# Designing a minibinder against an Aeromonas phosphoribosyltransferase

The starting design is a 72-residue minibinder that lays its third strand alongside a strand of the target, a phosphoribosyltransferase from Aeromonas. All structures and binding effects here are computed; none were measured.

Target sequence: MMDFKNSTCRGHQRSINYFGNMLIQKVESYIRRAPSGVIRLVDTPVQIAIVPSHSAGHVSPALLEIAKMLQRRHQLVILNPLLCRTVDVPSAHKDNGDRSIPHHMATIRVLLGNLLPNIPVILIDDVKTTGGSMSACYHLLKQAGASEIYPIALLETRYS

Starting binder: MKITIEEYEDDDDLDPDSGAGLVRFEPDNGGMSFDILYVNASLKAIAQAFKDDEDDEVFREFWEEFKKEFLQ

The predicted pose of the binder on its target:
Amino acid sequence: MMDFKNSTCRGHQRSINYFGNMLIQKVESYIRRAPSGVIRLVDTPVQIAIVPSHSAGHVSPALLEIAKMLQRRHQLVILNPLLCRTVDVPSAHKDNGDRSIPHHMATIRVLLGNLLPNIPVILIDDVKTTGGSMSACYHLLKQAGASEIYPIALLETRYS
Amino acid sequence: MKITIEEYEDDDDLDPDSGAGLVRFEPDNGGMSFDILYVNASLKAIAQAFKDDEDDEVFREFWEEFKKEFLQ
């Protein structure tokens, strides 16, 4: 049961904090260290790609909030959208729809004007809804020239 | 396939037998590496969440190896 008061809202924010901290650790594992041993996030920008939802033009609000948290904690995070779903696709299982990688690749577009090929991409999705979309987005970004892509899926089973 | 698990420990509000952490899948042939960041989930829940990706041969191999190694 969702309650506006506290426990559910606090649990949702705690999950976002866990994911944000984990993403920062992945970003830091990529970042070159300064000679003094201090991590220099200013030296290593990253781009966030969010796997689009099955509805055209939409991304998960929770994934977007996590990406914004990462940017607040690492100011060289670039949030310009890199991926857009161009037409609605059936959700997994419900319509026996084509969930193949080629079908996802045909319905998702890379926003080439926003892609910086030499800047690493953190590609995030909700594991419950990926259904091949993550693989399709990975291939599309590689084809568009992205040099490094880190696919990361997020899973929470709390609050059934 | 190489599968590693890193657990995130400091959590006072998870369900029993659940945790937070990272599972990394690294194919031997240099294919796509893939990470799962999980919160309040068991390894069984992770395997179950991806069984619907059986149409993707790469994801199917990830979950068959994961189930074999960690859920036997």

Binder D35, L37 and V39 form backbone hydrogen bonds with target P151, A153 and L155. L37 and V39 also pack against the target helix bearing Y18, F19 and M22, while binder M32, F34 and F59 cover a patch around target M134 and P151.

Every edit is to the binder. Each mutant is made from, and compared with, the template, meaning the best design so far.

## Mutant 1

Q: What do D35V, I36E and L37W do together?

A: Predicted binding is greatly reduced, with no reliable pose. In the template, D35 forms a salt bridge with target K26, I36 grazes the target, and L37 nestles among target F19, M22 and L23. Lost charge pairing or crowding could be responsible.

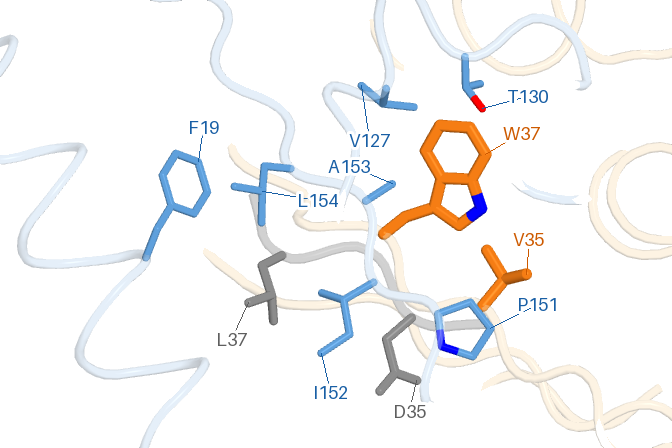
L37W and D35V near target F19 and I152, overlaid on the template's pose, with old side chains gray, new ones orange and target residues blue. These views use one predicted model apiece and draw its polar contacts as dashes; the text goes by what most predictions agree on, which may be fewer bonds.

## Mutant 2

Q: How do Y8W, D10Y and F50E fare?

A: The mutant underperforms badly in silico and cannot be placed confidently. Binder Y8 rested on target M22 and F50 on target V127, while D10 had no steady partner. Charge beside nonpolar V127 may be costly, though no edit is isolated.

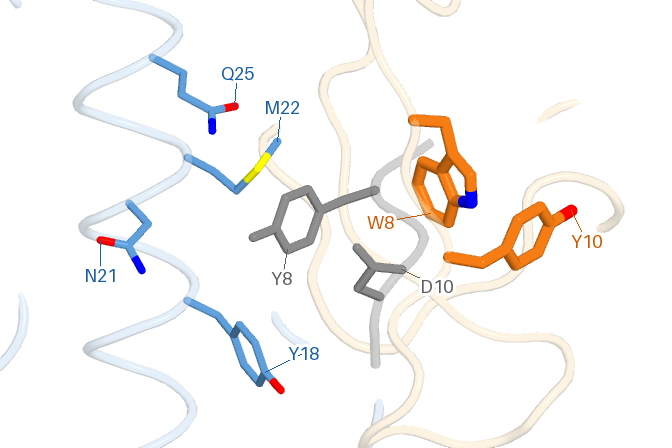
Y8W and D10Y near target Y18 and M22.

## Mutant 3

Q: What follows from A20K with F50W?

A: The pair is predicted to be deleterious. K20 packs on target M22, which alanine only brushed, and W50 still meets target V127. However, binder D11 loses target R14 and Y18, and binder F34 loses target A153, suggesting that added bulk shifts the fit.

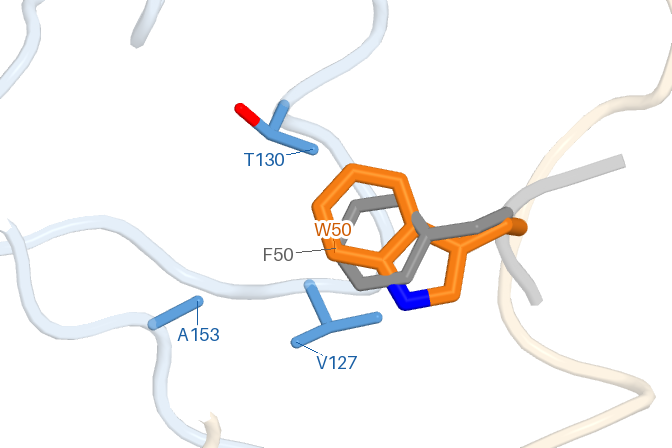
F50W beside target V127, T130 and A153.

## Mutant 4

Q: What is the effect of F50L?

A: Predicted binding is improved, and this becomes the template. Leucine gives up the contact with target V127, and several others disappear, while binder M32 gains target M134. The contacts do not readily explain the gain; a smaller side chain may let the binder's first helix settle better.

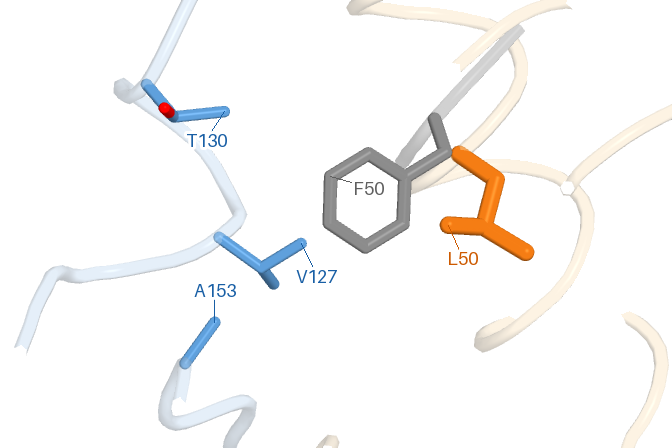
F50L beside target V127, T130 and A153.

## Mutant 5

Q: How does the combination A45E, D56S and V58T perform?

A: It is predicted to bind more weakly. E45 now packs on target T157, but S56 loses aspartate's hydrogen bond to target S135 and its packing on target G132. T58 loses a faint touch on S135. Loosening this patch plausibly outweighs the new contact.

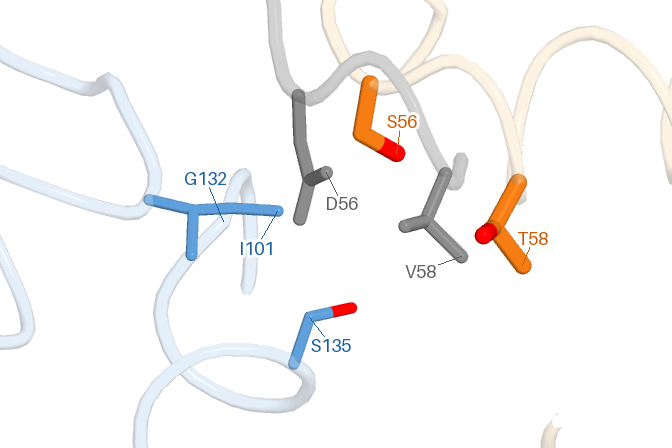
D56S and V58T near target G132 and S135.

## Mutant 6

Q: What happens with L22E?

A: Predicted binding is essentially unchanged, so the template stays. Glutamate keeps leucine's packing on target K26 and adds a salt bridge. Such a charge pair may gain little over leaving both partners in water.

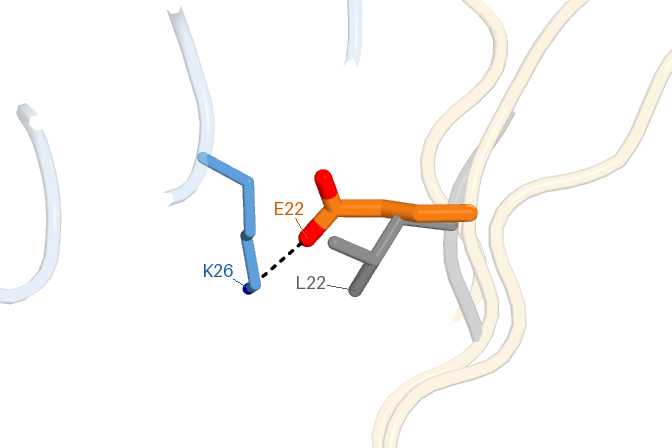
L22E beside target K26.

## Mutant 7

Q: What comes of E6D, A20N and V39A?

A: This mutant outperforms the template in silico, and all three edits are kept. Binder position 6 has no steady contact either way, and N20 packs on target Y18 as alanine did in the template. A39 retains target Y18, F19 and the backbone pairing with L155, and adds target E156. The credit cannot be divided.

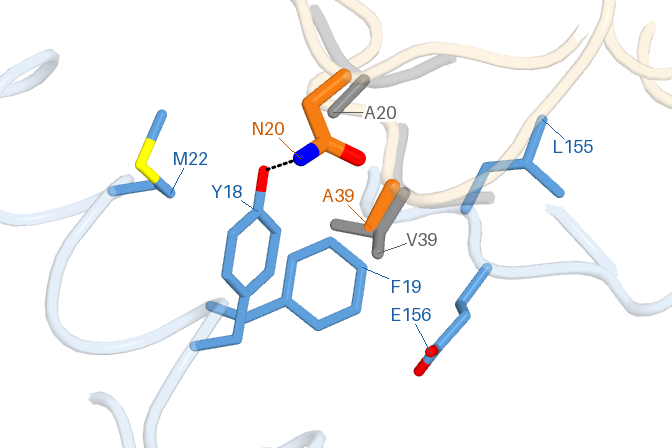
V39A and A20N near target Y18, F19 and E156.

## Mutant 8

Q: What do M32R and L37A do?

A: Predicted binding is sharply reduced, leaving no trustworthy pose. M32 covered target M134, Y138 and P151, and L37 filled the space beside target F19 and L154. Adding charge to the first patch or hollowing out the second could each cost hydrophobic packing.

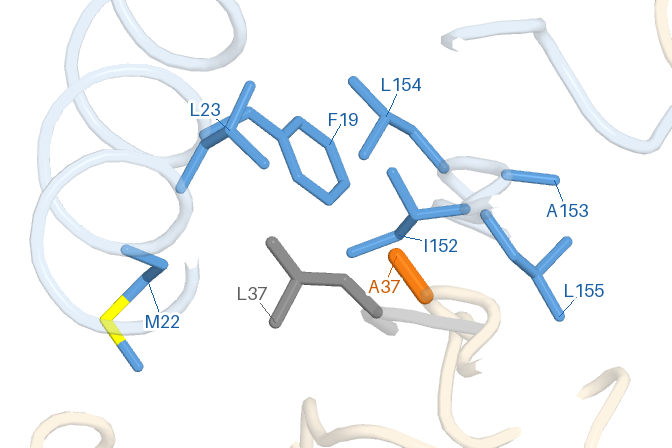
L37A near target F19, L23 and L154, overlaid on the template's pose.

## Mutant 9

Q: How does N20D fare?

A: It is predicted to be strongly deleterious. The side chain moves from target Y18 to M22. Binder L37 loses target F19, A39 loses Y18, and N40 loses a hydrogen bond to target T157. The shape barely changes, so the new charge probably unsettles this largely nonpolar region.

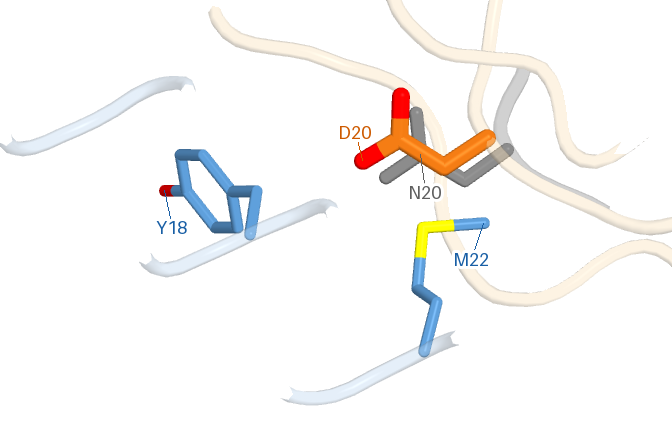
N20D near target Y18 and M22.

## Mutant 10

Q: What is the effect of A39T?

A: The mutant is predicted to bind far more weakly, and its placement is uncertain. Alanine sat against target Y18, F19 and E156. Since similarly shaped valine was accommodated earlier, the likelier problem is a hydroxyl left without a partner beside the aromatic rings.

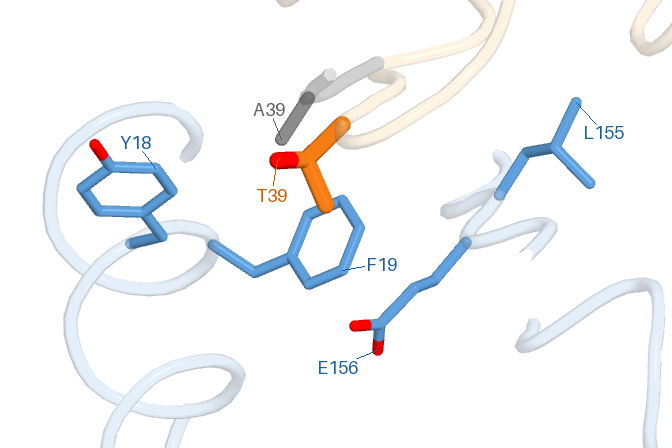
A39T near target Y18, F19 and E156.

## Mutant 11

Q: What happens with N40Y?

A: Predicted binding is much reduced. Tyrosine reaches target R14 and Y18 and keeps the main-chain bond to target T157, but loses asparagine's side-chain bond to the T157 backbone. Binder A39 also loses Y18. Asparagine seems to fasten the end of the strand in a way the ring cannot.

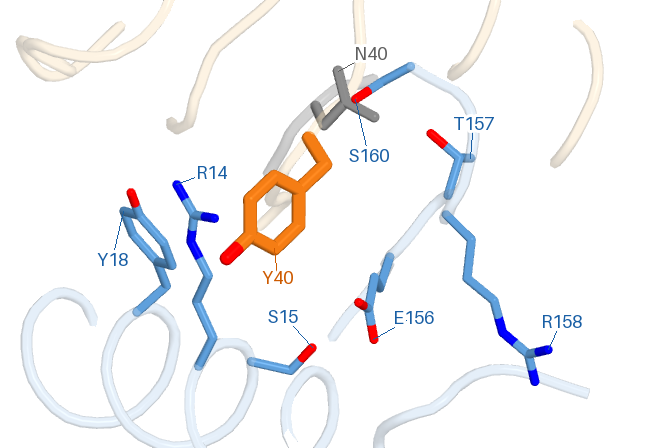
N40Y near target R14, Y18 and T157.

## Mutant 12

Q: How do D35I, L37E and A39S perform?

A: They underperform severely in silico, yielding no dependable pose. In the template, D35 hydrogen-bonds to target Y30, while L37 and A39 both touch target F19. The edits remove a polar partner and put polar groups against a hydrophobic surface; any of them could contribute.

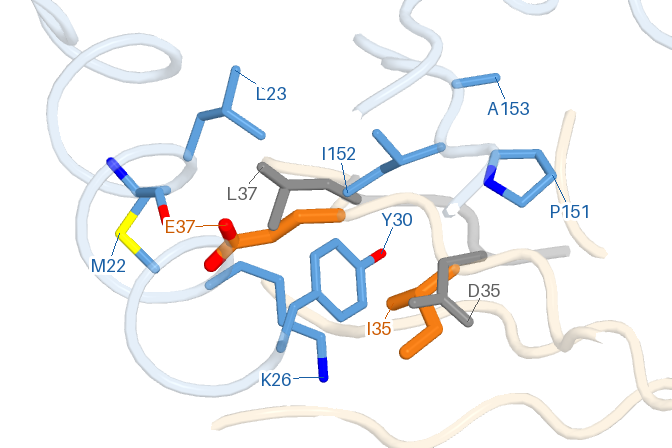
L37E and D35I near target L23 and Y30, overlaid on the template's pose.

## Mutant 13

Q: What follows from L37F, D52N and D56V?

A: The set is predicted to be highly deleterious, and no convincing complex emerges. Phenylalanine may crowd leucine's place between target F19 and L154, and valine cannot reproduce D56's hydrogen bond to target S135. Binder D52 had no lasting contact. The individual effects remain unresolved.

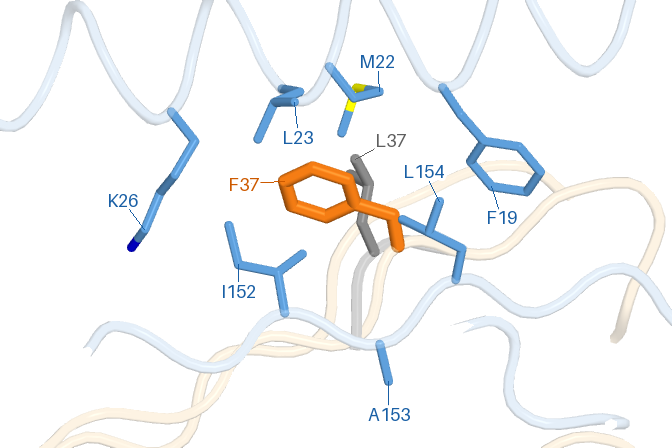
L37F among target F19, M22, L23 and L154.

## Mutant 14

Q: What does S42Y do?

A: Predicted binding is drastically reduced, with no credible pose. Binder S42 makes no steady target contact, so lost contacts cannot explain this. A large ring might disturb the loop between the pairing strand and the following helix.

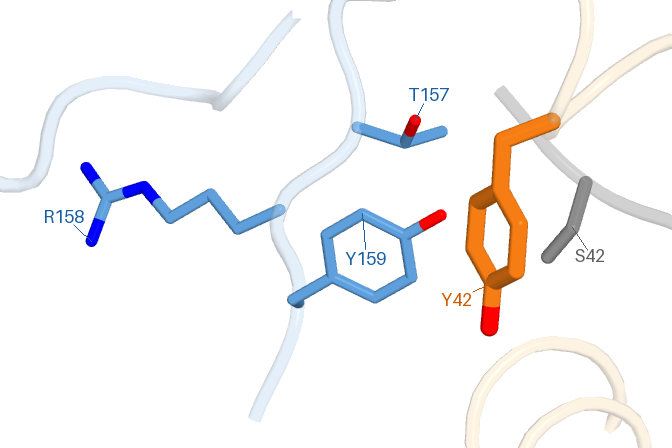
S42Y near target T157, R158 and Y159.

## Mutant 15

Q: What comes of D15Q with F59Y?

A: The mutant is predicted to bind much more weakly. Q15 keeps target Y159 and adds R158, Y59 keeps target T130 and M134, and binder D53 loses a hydrogen bond to target G131. These small shifts hardly explain the drop. Removing negative charge near R158 or burying a hydroxyl might matter.

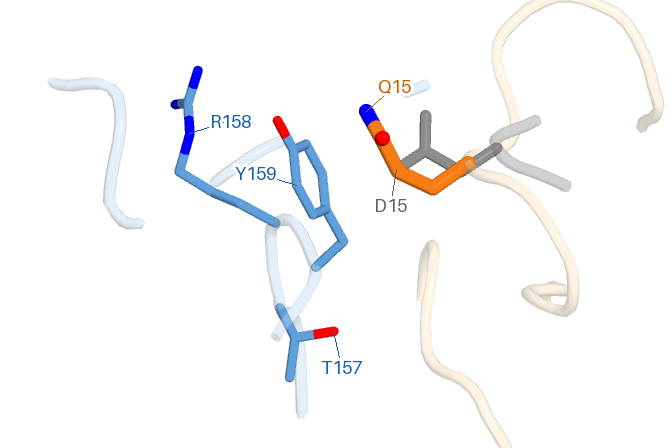
D15Q near target R158 and Y159.

## Mutant 16

Q: How do L37I and A39W fare?

A: They are predicted to be beneficial, and both enter the template. I37 keeps leucine's contacts and adds target I152. W39 keeps alanine's and extends to target R14, S15 and R158, with the backbone pairing intact. Broader coverage by tryptophan is a plausible cause, though strand-favoring isoleucine may also help.

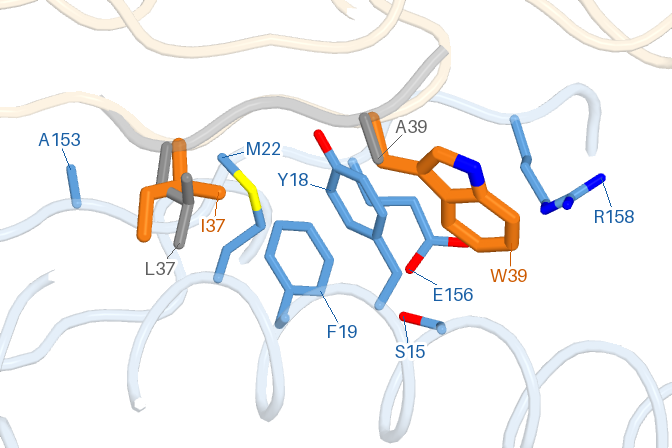
L37I and A39W near target Y18, F19 and R158.

## Mutant 17

Q: What happens with I37E and A49P?

A: The pair underperforms markedly in silico. E37 preserves the backbone pairing but loses target L23 and I152, and sets a charge beside target F19. P49 packs on target V127, which alanine only skimmed, yet proline may distort the binder's helix. Either edit could be responsible.

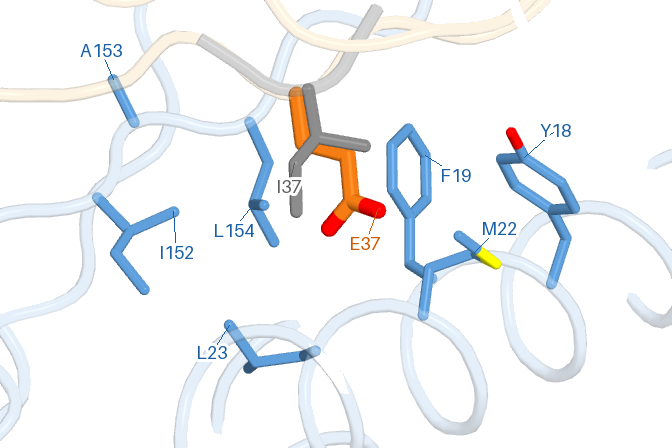
I37E among target F19, L23 and I152.

## The resulting design

Mutant 16 is the best overall, carrying E6D, A20N, L37I, V39W and F50L relative to the start. Its predicted binding is greatly improved over the starting design, and its interface is modelled confidently.

Final binder: MKITIDEYEDDDDLDPDSGNGLVRFEPDNGGMSFDIIYWNASLKAIAQALKDDEDDEVFREFWEEFKKEFLQ

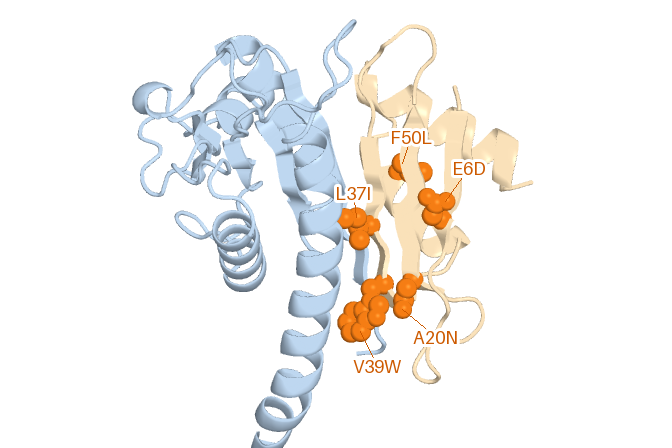
The final complex, with the target pale blue, the binder pale orange and side chains that differ from the start as orange spheres.

## What this target wants

The predictions favor a binder strand paired with target P151 through T157. At binder position 37, they favor leucine or isoleucine against target F19, M22, L23 and L154; every mutant with a tiny, aromatic or acidic residue there fares poorly, though always alongside other edits. Position 39 accepts valine, alanine or tryptophan beside target Y18 and F19, with tryptophan covering the most, but disfavors threonine.

Around this core, the favored design keeps nonpolar M32, F34 and F59 on the target M134, Y138 and P151 patch. It also keeps polar partners: binder D35 for target K26, N40 for target T157, and D56 near target S135 and H139. The predictions prefer leucine to phenylalanine at binder position 50, and argue against aspartate at 20 and tyrosine at 40 or 42.